The surface covered here lies on a DUF4180 domain-containing protein from the Sinorhizobium/Ensifer group. It is mostly helical, with a tryptophan and small residues flanked by polar and charged side chains. The binder is a 65-residue minibinder of two helices joined by a loop.

Target sequence: MEQLIEIANTRILQCADEGTPLRAAGDANDFLGDAWAHTADMLAIPVARLGPDFLDLSTRVAGEVFQKFVNYRMKCAIVGDISVALEGSKALRDFVRETNKGNALWFVRDFDELRIKLAGAA

Starting binder: NFLERFLKEFGKKVSDLIEFFKRVEKAYIDSLKRGNNSEEVREDVQQILKKRLKKFKKDIKKLLQ

Here is the predicted structure of the unmutated complex.
């Protein structure tokens, strides 16, 4: 069940573990619609909602999905443990490190880490 | 009574839908102002609007049960 949460004056839609997987940029539209229905500024998308190719950067799925969120100024956090994928891909490690330096698209392990990121960004 | 509760809940669903449309309109206009591809934005908005209206119809059917 999805929930709307507020952390550091940011309205965050915590997406459910079950639902449309993010397999392509078109799937991002479901998340955008849900965010706007809840008046959310940020999507917190659990790792369980990611399609099988999302973390494989050579497929360009993540890049296209994130570009769509940027196009609509929807901030996004991927929430969950991706350590296995990180171990298998230097490109992913580099990407996560760089995007986490910004203020729009983050990879965090849990909501505690998300709270810390939001408090630092405010 | 049922009628009073129905009219109140129906009114809330309509209000929520109106607020949703306002947010979609703002997102549409802002995206075009930033220079995003107009055909792609139109297709995105159409997909999002269609899905939201389908949900609204379903919600109203539940209120009538």
């Amino acid at each position: 069940m999805e929930q709307l949460i507020e952390i550091a004056n940011t309205r965050i839609l915590q997406c459910a573990d079950e639902g449309t997987p993010l397999r392509a940029a078109g799937d991002a539209n479901d998340f955008l619609g849900d965010a706007w229905a809840h008046t959310a500024d940020m999507l917190a998308i659990p790792v369980a909602r990611l399609g099988p190719d999302f973390l494989d950067l050579s497929t360009r799925v993540a890049g296209e999905v994130f570009q769509k969120f940027v196009n609509y100024r929807m901030k996004c956090a991927i929430v969950g443990d991706i350590s296995v994928a990180l171990e298998g891909s230097k490109a992913l490690r580099d990407f996560v490190r760089e995007t986490n330096k910004g203020n729009a698209l983050w990879f965090v392990r849990d909501f505690d880490e998300l709270r810390i990121k939001l408090a630092g960004a405010a | 009574n049922f009628l009073e509760r129905f009219l109140k809940e129906f009114g809330k669903k309509v209000s929520d839908l109106i607020e949703f449309f306002k947010r979609v309109e703002k997102a549409y206009i802002d995206s075009l102002k930033r220079g995003n591809n107009s055909e792609e934005v139109r297709e995105d908005v159409q997909q999002i609007l269609k899905k939201r209206l389908k949900k609204f119809k379903k919600d109203i059917k539940k209120l009538l049960q």

All structures and outcomes come from computational prediction and scoring, and none has been confirmed by experiment.

At the start, the binder's first helix lies across target G33, W36, A37 and T39, and its far end and the loop reach target N71, Y72 and R73. The second helix meets target N29, D30, W36, K68 and Y72. Each round mutates the parent, the best design so far, and is compared with it.

Round 1 makes F20S/R23A/V41I. Binder F20 rests on target G33, W36 and A37, R23 packs and hydrogen-bonds with target W36 and T39, and V41 grazes target Y72. Predicted affinity falls sharply. S20 reaches only target A37, A23 only target W36, and I41 adds nothing. Shrinking two side chains probably uncovers the tryptophan patch, and a new salt bridge from binder R52 to target D34 does not compensate.

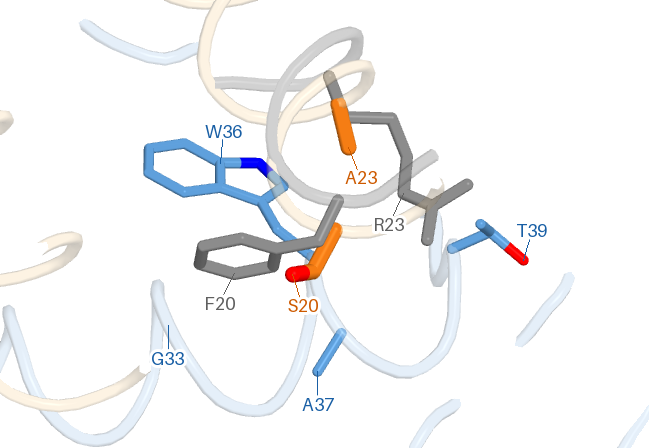
R23A and F20S beside target G33, W36, A37 and T39, with old side chains gray, new ones orange and target residues blue. These views use one predicted model apiece and draw its polar contacts as dashes; some don't hold up in repeat predictions, and the text doesn't count them.

Round 2 tries R34K/V41A/K51S. Binder R34 hydrogen-bonds to the backbone of target N71 and lies against the like-charged target R73, V41 skims target Y72, and K51 forms a salt bridge with target D30. The calculation disfavors the variant. K34 keeps the arginine's contacts and adds a bond to the target V70 backbone, while A41 changes little. S51 hardly reaches target D30, making that lost charge pair the likeliest cost, although binder K55 picks up target D34.

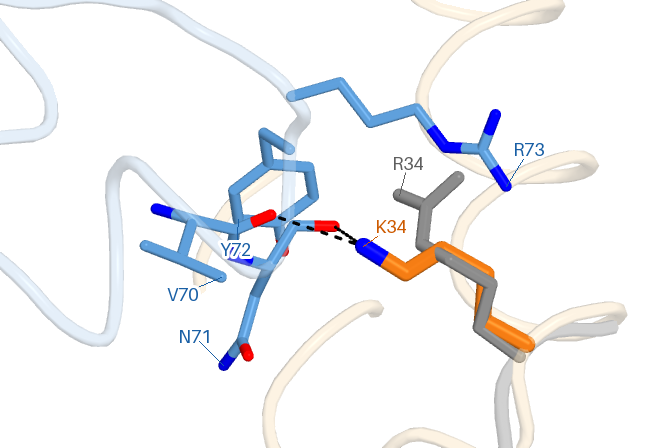
R34K with target V70, N71, Y72 and R73.

Round 3 introduces D16K/V45I, in the first and second helices, where neither original residue touches the target consistently. Predicted affinity rises, and the variant becomes the parent. K16 stays out of contact, but I45 now packs against target W36. Its extra carbon plausibly fills space beside the ring, though a contribution from the charge reversal cannot be excluded.

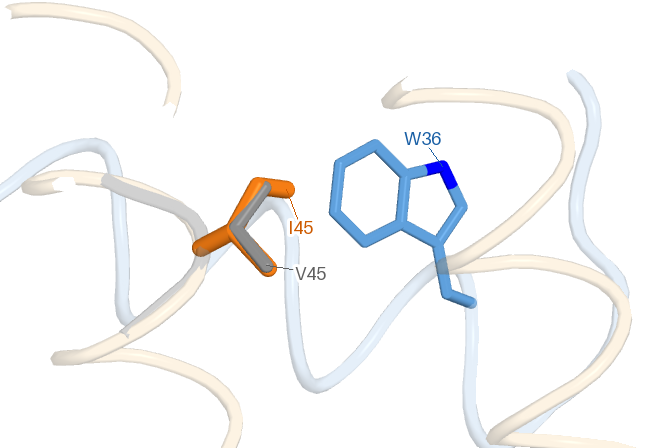
V45I next to target W36.

Round 4 combines F20Q/I48P/K51V. Binder F20 covers target G33, W36 and A37, I48 sits on target N29 and W36, and K51 pairs with target D30. Predicted affinity decreases steeply. The model cannot place this binder reliably, so there are no new contacts to read. Losing an aromatic ring and a salt bridge while putting proline into a helix offers several possible causes.

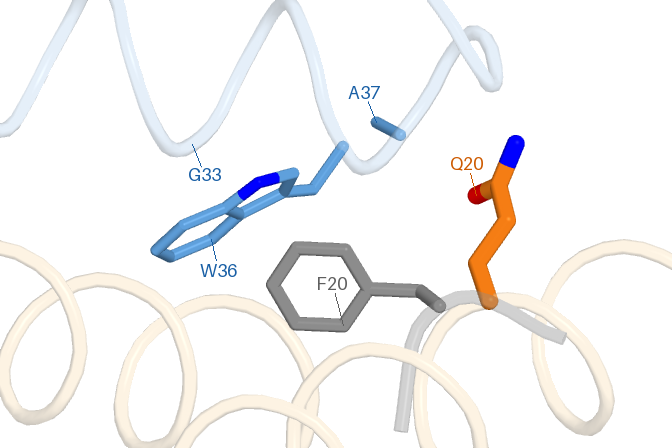
F20Q, superimposed on the parent's pose, with target G33, W36 and A37.

In round 5 the mutations are R23I/N36L. In this parent, binder R23 packs on target W36 and T39, and loop residue N36 touches target N71 and hydrogen-bonds to its backbone. The variant is superior by the score and is carried forward. I23 and L36 keep the packing, though the loop's hydrogen bond goes. Binder D30 gains a salt bridge to target R73 and R52 meets target A37, while S31 eases off target Y72. Nonpolar side chains may provide the same cover with less cost in shedding water, but the two mutations cannot be separated.

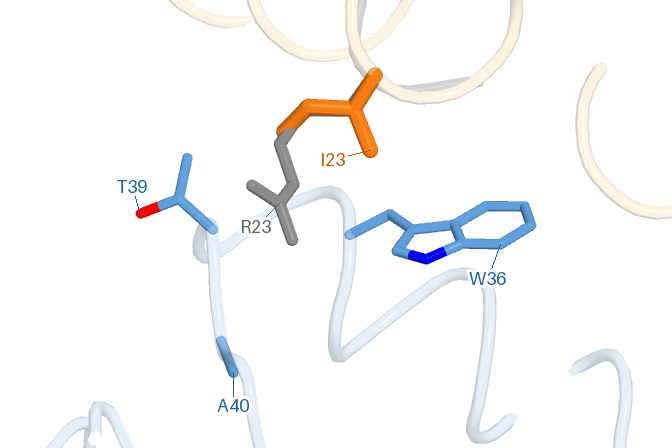
R23I with target W36, T39 and A40.

Round 6 tests E19Q/F20D. Binder E19 leans on target T39, beside F20 on target G33, W36 and A37. A large drop in predicted affinity follows. Q19 leaves the target, D20 only brushes target A37, and binder I23, V24 and R52 lose packing too, despite new polar contacts from K16 and R52. A short, charged side chain is probably a poor substitute for a ring on this nonpolar patch.

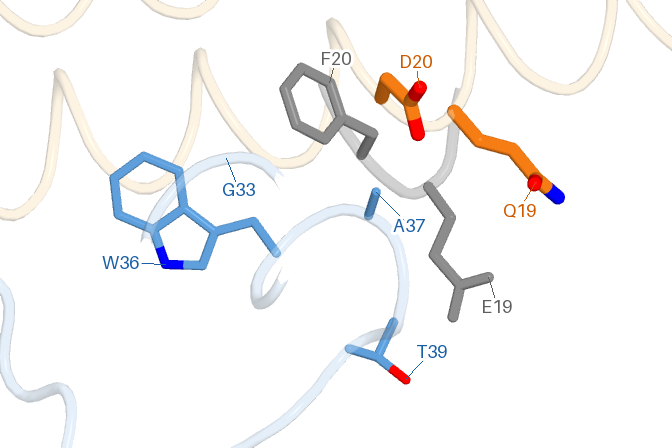
F20D and E19Q near target G33, W36, A37 and T39.

Round 7 brings E19Q/I48N/R52D. The original residues pack on target T39, on target N29 and W36, and on target A37, respectively. The calculation strongly disfavors the combination. No dependable binding arrangement emerges. Asparagine may weaken the nonpolar contact with target W36, and aspartate at binder position 52 may repel nearby target D34.

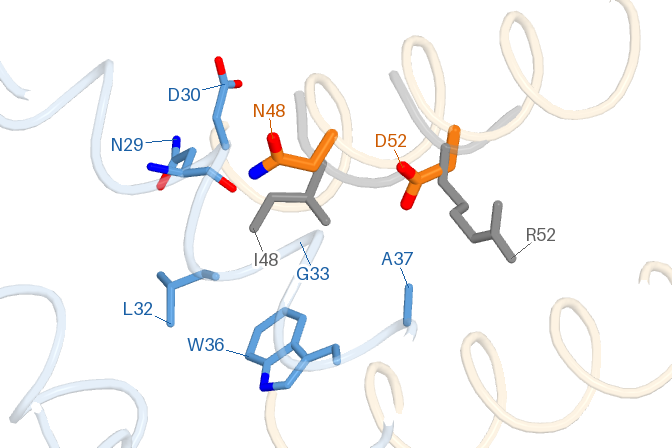
I48N and R52D, overlaid on the parent's pose, with target N29, D30, L32, G33, W36 and A37.

Round 8 makes I29K/R52Q/K54R. Of the three binder residues, only R52 has a steady contact, against target A37. Predicted affinity increases, and this becomes the new parent. Q52 packs on target G33 and hydrogen-bonds to target D34, while binder K29 and R54 remain out of contact. Binder I48 also reaches target G33 as F20 leaves it, and K55 forms a salt bridge with target D34. Glutamine may let the second helix settle closer, though its effect is not isolated.

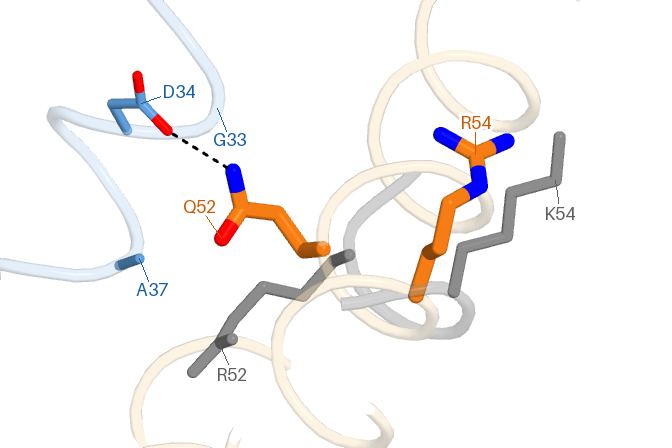
R52Q and K54R, with target G33, D34 and A37.

Round 9 changes the second helix with I48L/K51G. Binder I48 spans target N29, G33 and W36, and K51 holds its salt bridge to target D30. The result is far inferior by the score. L48 trades target G33 for target L32, G51 touches nothing, and binder I23, I45 and Q52 each lose a packing contact. Glycine removes the charge pair and may loosen the helix, while leucine's different branching could also disturb the fit.

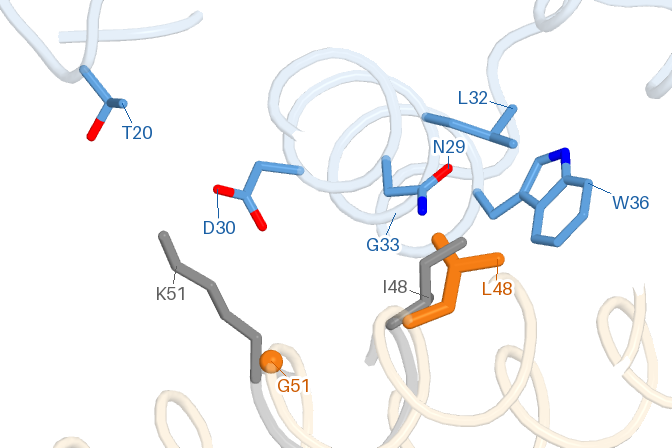
I48L and K51G among target T20, N29, D30, L32, G33 and W36.

Round 10 applies Q47D/D59E/K62R. Binder Q47 packs on target N29 and hydrogen-bonds to it and to the target G26 backbone, whereas D59 and K62 have no regular partners. Predicted affinity is essentially unchanged, so the parent stays. D47 keeps only the bond to target N29, and the other two remain out of contact. That bond may be all this position needs to supply.

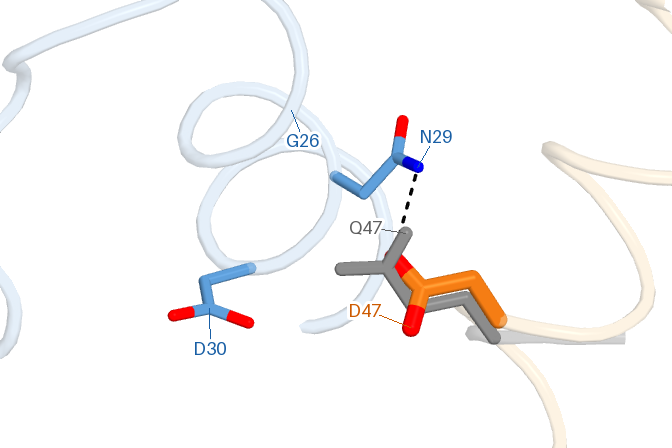
Q47D with target G26, N29 and D30.

Round 11 consists of R5Y/E19L/Q46S. Binder E19 now only grazes target T39, and R5 and Q46 make no lasting contact. The calculation has no real preference, and the parent is retained. L19 packs on target T39, while Y5 and S46 find no partner. The added contact is perhaps too peripheral to matter.

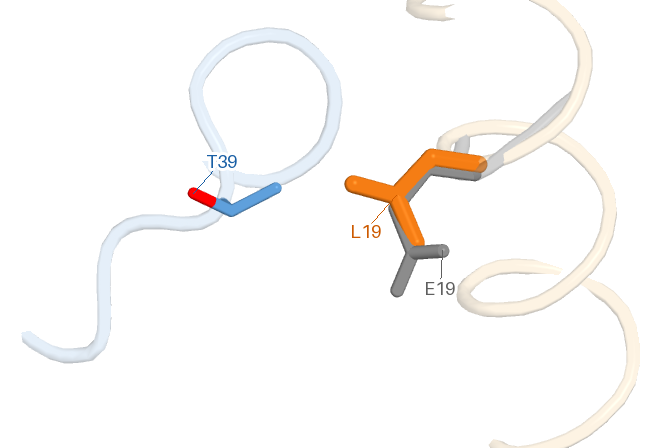
E19L beside target T39.

Round 12 pairs L17F/Q47D. Binder L17 has no steady partner on the target, and Q47 bonds to target G26 and N29. Predicted affinity holds about level, leaving the parent in place. F17 stays off the interface, and D47 again keeps its bond to target N29. Binder K51 takes up the bond to the target G26 backbone, which may help offset the shorter side chain.

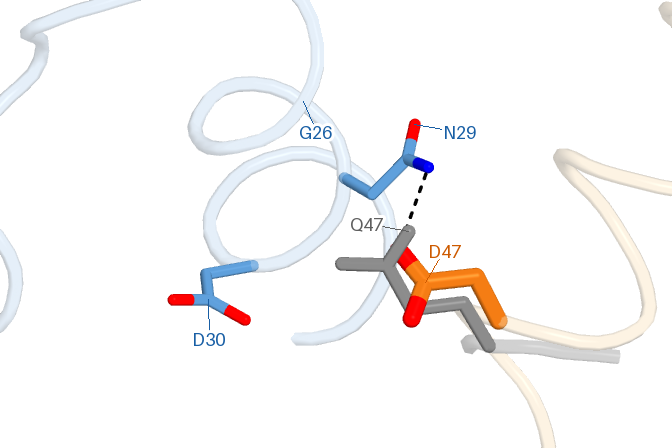
Q47D alongside target G26, N29 and D30.

Round 13 alters the loop region with D30K/R34K/L36H. Binder D30 forms a salt bridge with target R73, R34 touches that arginine and bonds to the target N71 backbone, and L36 rests on target N71. Predicted affinity falls a long way. H36 gains a hydrogen bond to target N71, but K34 loses its own, and binder Q47 and I48 shed contacts. With both lysines near target R73 and no acid to balance them, repulsion is a likely cause.

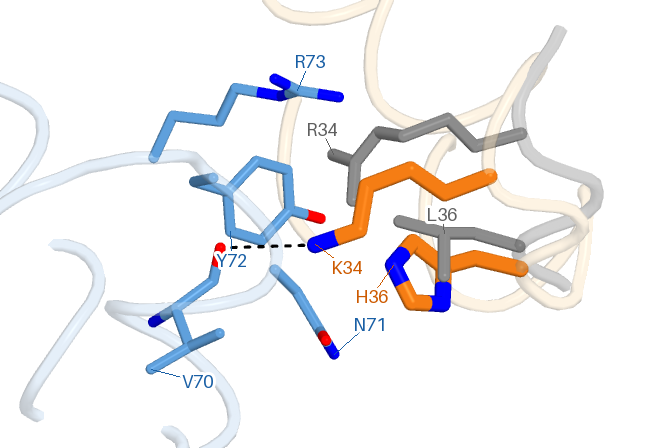
R34K and L36H with target V70, N71, Y72 and R73.

Round 14 tries D30E/D44Y/I48L. Binder D30 pairs with target R73, and I48 lies on target N29, G33 and W36. Binder D44 hydrogen-bonds to target N29 and Y72 and forms a salt bridge with target K68. This variant is heavily disfavored by the calculation. Its placement is too uncertain to show contacts. A bulky, neutral tyrosine probably cannot serve the aspartate's polar network, though the two conservative mutations may share the blame.

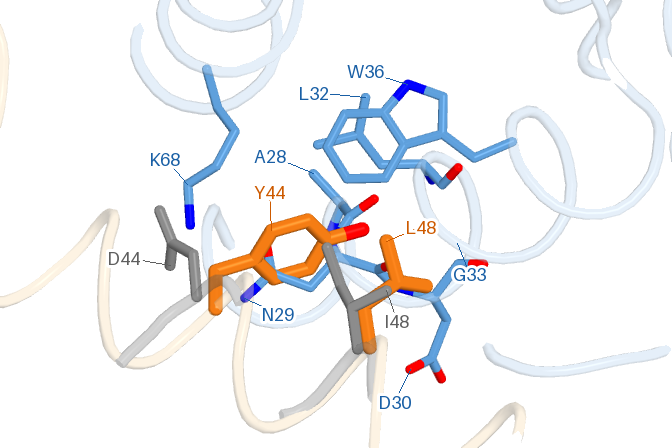
D44Y and I48L, laid over the parent's pose, with target A28, N29, D30, L32, G33, W36 and K68.

Round 15 makes D30Y/Q52S, replacing the binder's salt bridge partner for target R73 and the glutamine that contacts target G33 and D34. Predicted affinity decreases greatly. Y30 packs on target R73 without an opposing charge, and S52 appears too short to reach the target. Binder R34 also leaves target R73. Either lost polar interaction could account for the decline.

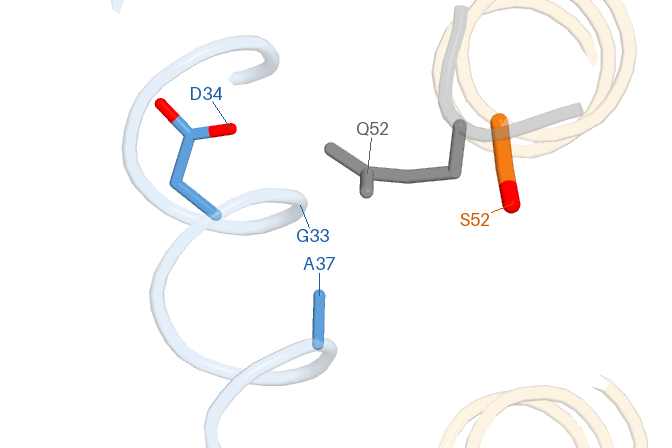
Q52S near target G33, D34 and A37.

Round 16 tests S31V/I48N. Binder S31 lightly touches target N71 and Y72, and I48 packs across target N29, G33 and W36. By the score, the variant is much inferior. V31 packs on target Y72, and N48 hydrogen-bonds to target N29 while still touching target W36. However, binder D44 loses its side-chain bond to target N29, and Q47 loses contacts. Asparagine seems to compete with the existing network while giving less nonpolar cover, and new salt bridges elsewhere do not make up for it.

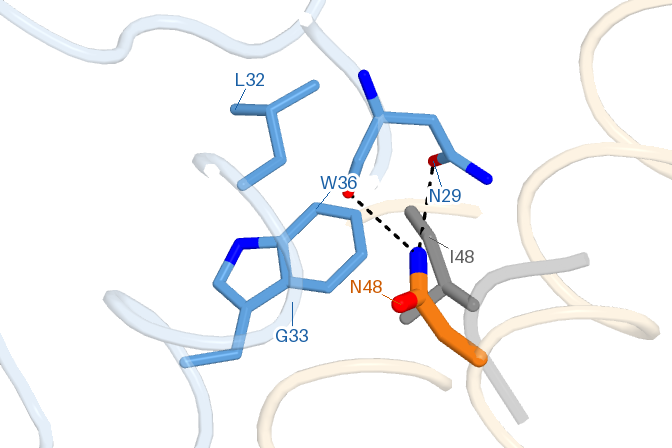
I48N with target N29, L32, G33 and W36.

The best design overall is the round 8 variant, carrying D16K/R23I/I29K/N36L/V45I/R52Q/K54R. Its interface is modelled with confidence, and its predicted affinity is far above that of the starting binder.

Final binder: NFLERFLKEFGKKVSKLIEFFKIVEKAYKDSLKRGLNSEEVREDIQQILKKQLRKFKKDIKKLLQ

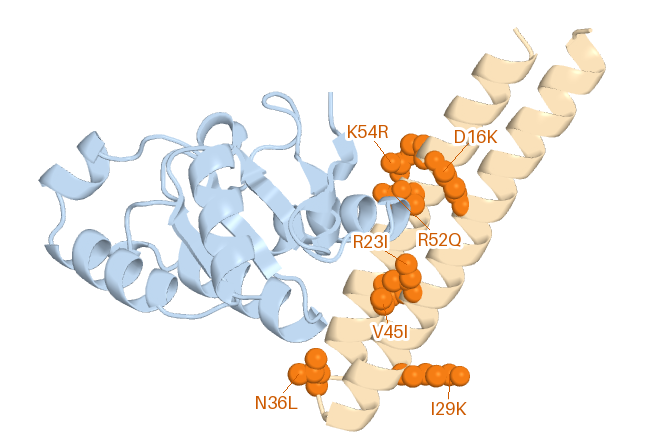
The whole final complex, with the target pale blue, the binder pale orange and side chains that differ from the start as orange spheres.

The predictions favor a nonpolar cluster around target W36, built from binder F20, I23, V24, A27, I45 and I48. Every variant that replaces F20 or I48 is strongly disfavored, even with leucine at 48, although each also carries other mutations.

Around that cluster, the calculation favors polar side chains matched to their partners. These are binder D44 for target N29, K68 and Y72, binder K51 for target D30, binder Q52 and K55 for target D34, and binder D30 for target R73. Binder R34 and L36 cover target N71. Binder position 47 accepts glutamine or aspartate, both bonding to target N29, and position 19 tolerates leucine without evident gain.

The predictions argue against small or polar replacements at binder 20 and 48, proline or glycine in the second helix's contact face, bulk at 44, short side chains at 51 and 52, and more positive charge beside target R73. New hydrogen bonds or salt bridges do not rescue the variants that give up these features.